Biochemist: The target is Pentatricopeptide repeat-containing protein At5g15300-like, from Petrosaviidae: MIRKSRRKREHAEIWPWCRSLRALRQIHGLMVVRGFLSDPSTLRELIFCSAISIPFAMPYALQLFDQIPHPDLFIWNTVIRGAAHTATPLDAVSLFSRMELSGARPNKLTFPFLLRACTKLSSPFLGSQFHSKILKLG

The starting antibody Fv, with heavy (HC) and light (LC) chains each numbered sequentially, is: VH: QVQLQESGPGLVAPSQSLSITCTVSGFLRIYSNVNWVRQPPGKGLEWLGMIIVLEFGDYNSALKSRLSISKDNSKSQVFLKMNSLHTDDTARYYCARVVNSKTRYWGQGTTLTVSS VL: DIVLTQSPASLSASVGETVTITCRASGNIRKYLAWYQQKQGKSPQLLVYYASKLADGVPSRFSGSGSGTQYSLKINSLQPEDFGSYYCQHFYSLPSTFGGGTKLEIK

Computed backbone of the complex, before any changes:
Amino acid sequence: MIRKSRRKREHAEIWPWCRSLRALRQIHGLMVVRGFLSDPSTLRELIFCSAISIPFAMPYALQLFDQIPHPDLFIWNTVIRGAAHTATPLDAVSLFSRMELSGARPNKLTFPFLLRACTKLSSPFLGSQFHSKILKLG
Amino acid sequence: QVQLQESGPGLVAPSQSLSITCTVSGFLRIYSNVNWVRQPPGKGLEWLGMIIVLEFGDYNSALKSRLSISKDNSKSQVFLKMNSLHTDDTARYYCARVVNSKTRYWGQGTTLTVSS
Amino acid sequence: DIVLTQSPASLSASVGETVTITCRASGNIRKYLAWYQQKQGKSPQLLVYYASKLADGVPSRFSGSGSGTQYSLKINSLQPEDFGSYYCQHFYSLPSTFGGGTKLEIK
Repeated sequence: MIRKSRRKREHAEIWPWCRSLRALRQIHGLMVVRGFLSDPSTLRELIFCSAISIPFAMPYALQLFDQIPHPDLFIWNTVIRGAAHTATPLDAVSLFSRMELSGARPNKLTFPFLLRACTKLSSPFLGSQFHSKILKLG
Repeated sequence: QVQLQESGPGLVAPSQSLSITCTVSGFLRIYSNVNWVRQPPGKGLEWLGMIIVLEFGDYNSALKSRLSISKDNSKSQVFLKMNSLHTDDTARYYCARVVNSKTRYWGQGTTLTVSS
Repeated sequence: DIVLTQSPASLSASVGETVTITCRASGNIRKYLAWYQQKQGKSPQLLVYYASKLADGVPSRFSGSGSGTQYSLKINSLQPEDFGSYYCQHFYSLPSTFGGGTKLEIK
């Protein structure tokens, strides 16, 4: 219906404004009170803003992520990517272990940032383990 | 079916502190964020605040120096804490949850009386 | 903070009449406004969201309208079960705030 396009356009237009932790907190609170967290795309946007777009907001991303009962593959890959770019890239490896224990299946997009994390950790052993998992994906 | 149940002390003396618990059942995962609202006897509704993530919430501007909201995700509980109670804090206290734009749940509320 | 001013504060009407309750915002809230009905001793119930959309199960005699700073709730053909208090609430910015309420009584 034509009416839905205006509301969706306003929803979509808010995310470019999500450029600071202050803005993220305000946008997140508005998504809660307006009831938009029931939309999976809202969760993806909040995770992307906090894990990727905003410097030093990875702790916020992890708090949100820990409250998502069934994260989709985009969300898993996004938090792994974000963790790999922090000062503690071992967190990306830990998140991957949680992904596997949860029963979520990694894809080809999961591993490039894990390999980058292994390089930062100077761990050729972990790197070879992830290379082997990539080959098994075929 | 989502249910919200408020529980609190019922009667508290002035200058004391309040803790009211909202227990959320049904869909217990993400979106257990609740809003707190109160209503003094014979008066209107007043929004008190909510917690968004463990380290960040938003509060009623006039009350925020006395309010804190916290949650325990493992027990699906949200806590409203208020310090330095006045008799004006006598009210029915509700927790309410916004599931989506058209679906909002309210607890039955719990009455707090602040009296000596 | 956005202040919502409801009018009238109280209203008496007969069954079958049409009534209108208004809610004025101190700034543009872009239709992020809900209406609630609260019966004596009960929790509030959502009637209208996004200024004009009816919540599930709400009779079609209720309608909401408005934009910008001016919003209205209209009840056509007032029924005995419509007595109670009515509140508007905005979701445009934080903190969210309620209007002062409108008490609807039967003549």

Structural biologist: Every structure and outcome here is computed, and none is measured.

Biochemist: What happens with leucine in place of HC Arg29 and threonine in place of HC Ile30?

Structural biologist: Predicted affinity decreases sharply, so the start remains the working design. Ile30 lies against the target's Gln67, Ile68 and Pro69, while Arg29 has no consistent partner. The variant cannot be placed reliably, leaving the cause unclear.

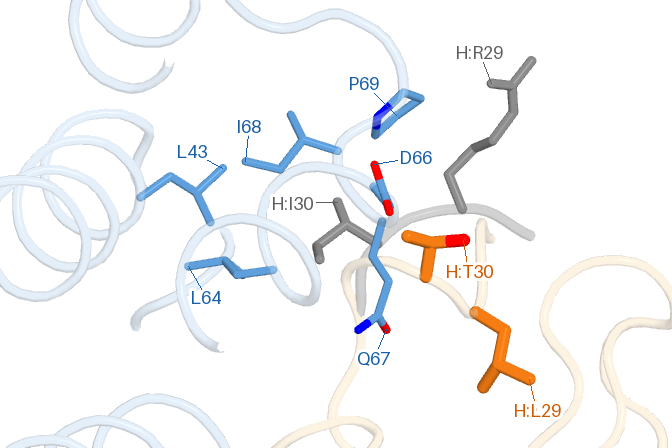
HC Leu29 and Thr30 near target Gln67, Ile68 and Pro69, with old side chains gray, new ones orange and target residues blue. Here and below, any dashes link polar atoms that lie close in one sampled model; a bond that most other predictions lack is treated as absent in the text.

Biochemist: And phenylalanine in place of LC Tyr32?

Structural biologist: It ranks about level, and tyrosine stays. Removing the hydroxyl costs a hydrogen bond to the target's Glu10, but the ring still meets Arg34 and adds Phe36. That bond appears dispensable.

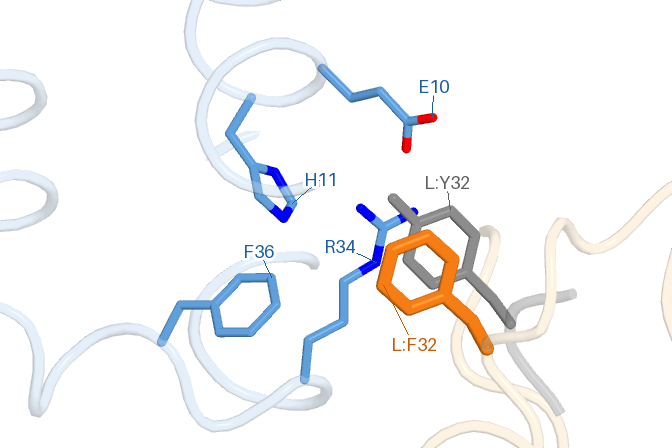
LC Phe32 with target Glu10, Arg34 and Phe36.

Biochemist: What about leucine in place of HC Arg29, serine in place of HC Tyr31 and arginine in place of HC Ser101?

Structural biologist: That scores far below the working design and is dropped. Tyr31 and Ser101 originally hydrogen-bond to the target backbone at Leu37 and Arg34, respectively; the variant has no trustworthy placement. Leu29 recurs from the first variant, making it a suspect, though never in isolation.

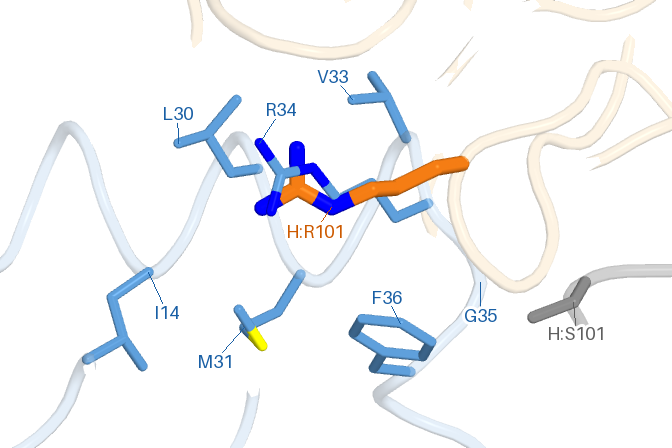
HC Arg101 with target Val33, Arg34, Gly35 and Phe36.

Biochemist: Suppose we have arginine in place of HC Tyr31 and proline in place of HC Ser101?

Structural biologist: The pair is predicted to strengthen binding and enters the working design. Position 31 leaves the target's Leu37 and Leu43 for Pro69 and a backbone-to-backbone hydrogen bond with Gln67. Pro101 trades serine's hydrogen bond for nonpolar contact with Phe36, and HC Arg29 reaches the target's Ser38 and Pro40. Either swap could be responsible.

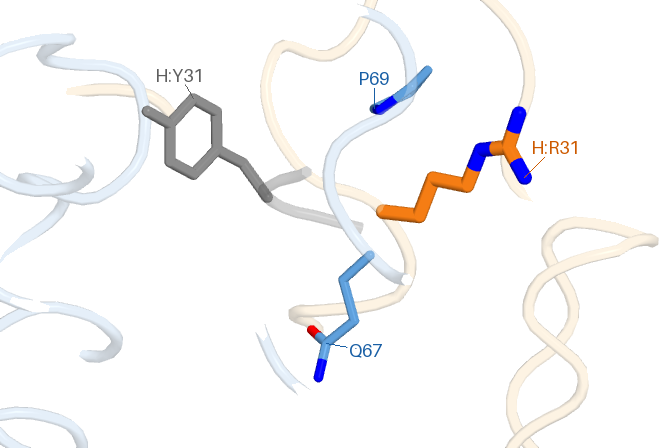
HC Arg31 with target Gln67 and Pro69.

Biochemist: How does tyrosine in place of HC Asn33 fare?

Structural biologist: It ranks higher and is carried forward. Asparagine rests only against the target's Val32; tyrosine spans His28, Val32 and Leu37 and hydrogen-bonds to His28. A large ring with a polar tip seems to suit this partly hydrophobic patch. HC Ser32 also gains a hydrogen bond to the target's Gln67, although HC Arg29 loses its recent contacts.

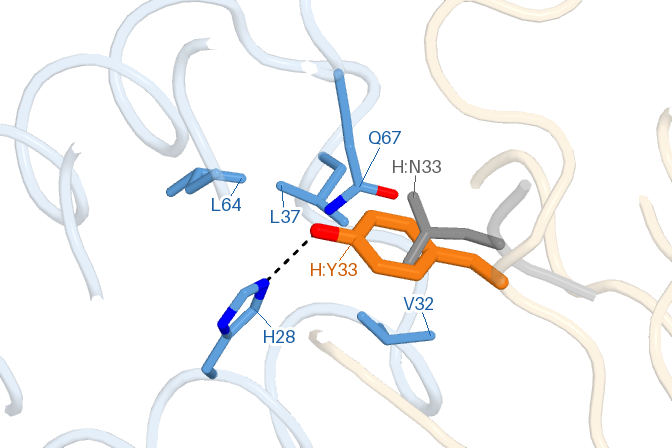
HC Tyr33 with target His28, Val32 and Leu37.

Biochemist: Now isoleucine in place of HC Val98, leucine in place of LC Tyr32 and threonine in place of LC Ser93?

Structural biologist: The calculation disfavors them, so none is kept. Ile98 retains the target's Val33 but loses Gly35. Leu32 only grazes Arg34, where tyrosine covers both Arg34 and Phe36. Position 93 brushes Leu30 either way. Reduced contact at the first two sites may explain the drop.

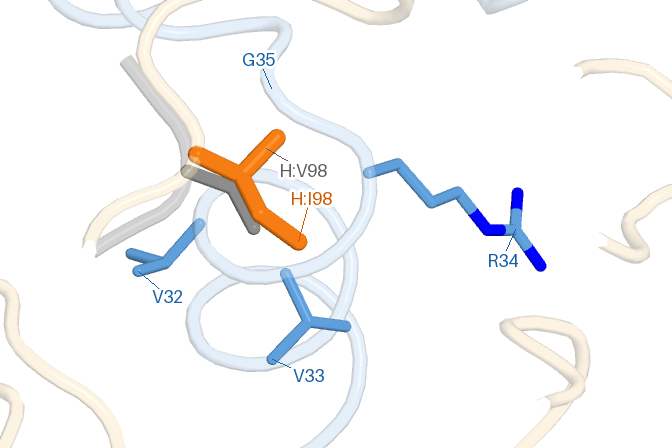
HC Ile98 with target Val33 and Gly35.

Biochemist: What does leucine in place of HC Tyr33 do?

Structural biologist: It is predicted to weaken binding greatly, so tyrosine stays. Leucine sits against the target's Gly29, Val32 and Val33, giving up His28 and Leu37. The antibody shifts, and HC Ser32 loses its bond to the target's Gln67. Hydrophobicity alone apparently cannot replace tyrosine's reach and hydroxyl.

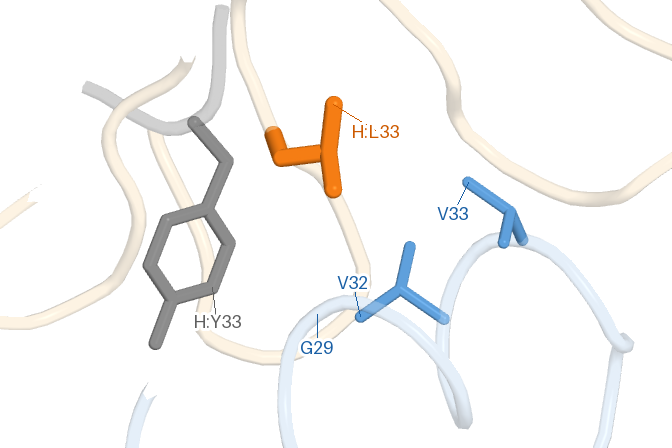
HC Leu33 with target Gly29, Val32 and Val33.

Biochemist: And tyrosine in place of HC Pro101?

Structural biologist: That ranks lower, and proline remains. Tyrosine meets the target's Gly35 instead of Phe36, and the repositioned antibody loses the hydrogen bonds from HC Ser32 and Tyr33. A compact, rigid residue may hold this loop in a better-fitting shape.

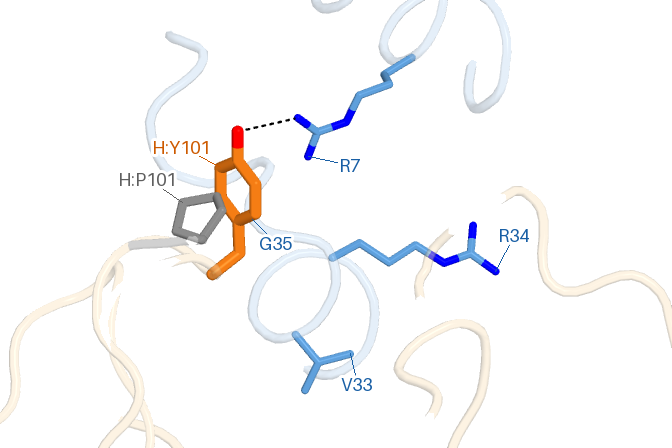
HC Tyr101 with target Arg34 and Gly35.

Biochemist: What about tyrosine in place of HC Val98, asparagine in place of HC Arg104 and aspartate in place of LC Arg30?

Structural biologist: Predicted affinity decreases, and the working design stands. Tyr98 adds a hydrogen bond to the backbone of the target's Val33 but loses Gly35. Position 104 stays unengaged, and Asp30 merely skims the target's Arg6. The binding geometry moves, again breaking the HC Ser32 and Tyr33 bonds; bulk at 98 is one possible cause.

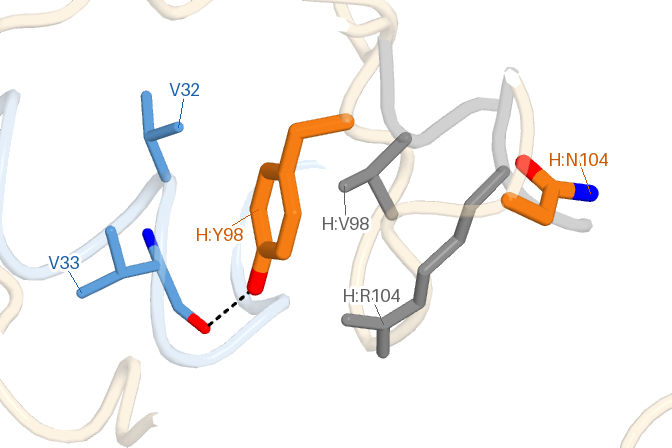
HC Tyr98 and Asn104 with target Val32 and Val33.

Biochemist: Next, leucine in place of HC Ile52, valine in place of HC Phe56 and glutamate in place of LC Tyr92?

Structural biologist: This variant is favored by the calculation and becomes the working design. Leu52 keeps the target's Arg25 and His28, adding Gly29 and a backbone hydrogen bond to Gln67. Val56 still contacts Arg25. Glu92 preserves its backbone bond to Arg34 and adds a salt bridge, though LC Arg30 now brings a like charge nearby. The charge pairing plausibly helps, but no swap is isolated.

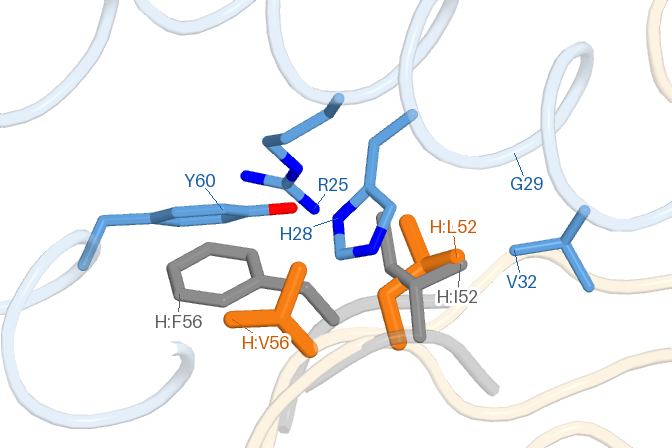
HC Leu52 and Val56 with target Arg25, His28 and Gly29.

Biochemist: How about leucine in place of HC Ser32, glycine in place of HC Asn35 and glutamine in place of LC Tyr32?

Structural biologist: Together they score below the working design and are set aside. Leucine cannot make serine's hydrogen bond to the target's Gln67, and glycine loses a faint contact with Val33. Glutamine still lies against Arg34. HC Tyr33 picks up a bond to Gln67, apparently without making up the losses.

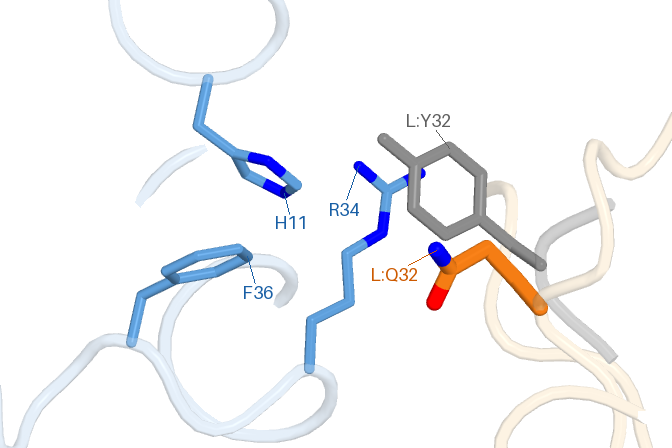
LC Gln32 with target His11, Arg34 and Phe36.

Biochemist: And arginine in place of LC Tyr50 with leucine in place of LC Phe91?

Structural biologist: Predicted affinity is essentially unchanged, so neither is adopted. Arg50 forms a salt bridge with the target's Glu10, where tyrosine has no lasting contact. Leu91 keeps phenylalanine's contact with Val33 and backbone bond to Arg34. The contacts do not explain why the new bridge brings no net gain.

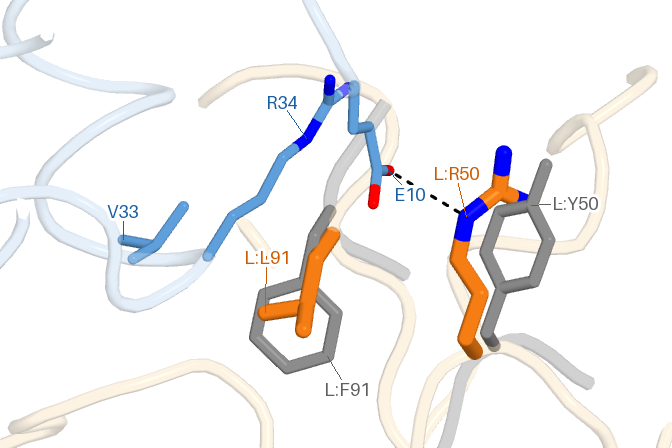
LC Leu91 and Arg50 with target Glu10, Val33 and Arg34.

Biochemist: What of isoleucine in place of HC Met50, tyrosine in place of HC Val53 and glutamine in place of LC Tyr32?

Structural biologist: The combination ranks lower and is not retained. Ile50 keeps the target's Gly29, Val32 and Val33, and Gln32 adds a hydrogen bond to Arg34. Tyr53 holds Tyr60 and Gln63 but loses Leu64, while HC Leu52 loses its bond to the target's Gln67. The ring may fit poorly, though Gln32 also appears in an earlier disfavored variant.

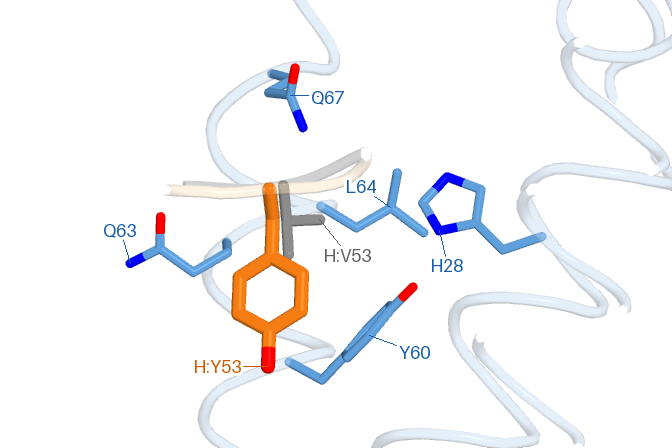
HC Tyr53 with target Tyr60, Gln63 and Leu64.

Biochemist: And serine in place of HC Ile30, arginine in place of LC Tyr50 and leucine in place of LC Phe91?

Structural biologist: It scores about the same, leaving the working design unchanged. The LC swaps behave much as before. Serine loses the target's Leu43 and hardly reaches Gln67, while HC Leu54 gains the target's Pro59 and Tyr60, perhaps compensating. Isoleucine seems replaceable in this setting.

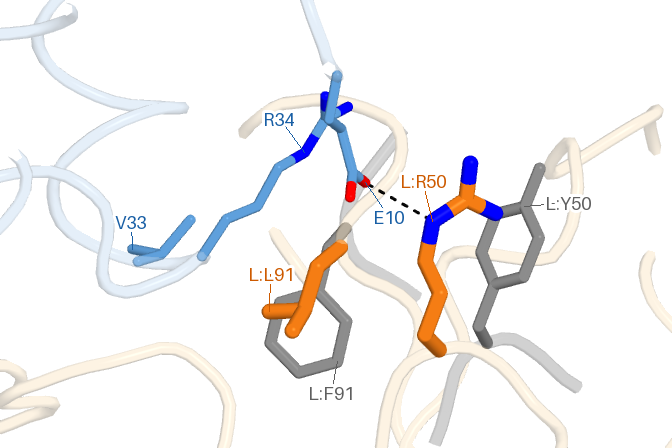
LC Leu91 and Arg50 beside target Glu10, Val33 and Arg34.

Biochemist: Which design ranks highest overall?

Structural biologist: The one carrying HC Arg31, Tyr33, Leu52, Val56 and Pro101 with LC Glu92. It ranks far above the start, with a confidently predicted interface: VH: QVQLQESGPGLVAPSQSLSITCTVSGFLRIRSYVNWVRQPPGKGLEWLGMILVLEVGDYNSALKSRLSISKDNSKSQVFLKMNSLHTDDTARYYCARVVNPKTRYWGQGTTLTVSS VL: DIVLTQSPASLSASVGETVTITCRASGNIRKYLAWYQQKQGKSPQLLVYYASKLADGVPSRFSGSGSGTQYSLKINSLQPEDFGSYYCQHFESLPSTFGGGTKLEIK

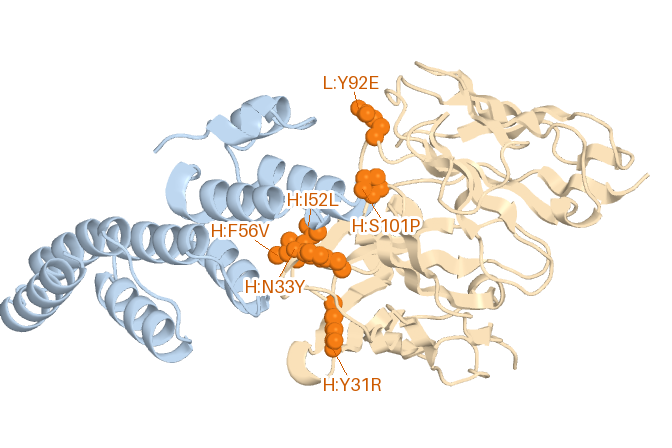
The final complex, target pale blue and binder pale orange, with side chains that differ from the start as orange spheres.

Biochemist: So what does this target want from a binder?

Structural biologist: The predictions favor nonpolar cover for its helical stretch from His28 to Val33, supplied by HC Met50, Leu52 and Val98 and LC Phe91 and Leu94. The clearest preferences are tyrosine at HC 33, bonding to the target's His28, and proline rather than tyrosine at HC 101, beside its Phe36. With less certainty, they favor small polar HC Ser32 facing the target's Gln67, compact HC Val53 by its Leu64, and an acid at LC 92 and a ring at LC 32 beside its Arg34. They argue against leucine at HC 33 and, from combined swaps only, leucine at HC 29 or larger residues at HC 53 and 98. Pairing with the target's Glu10 shows no clear predicted benefit.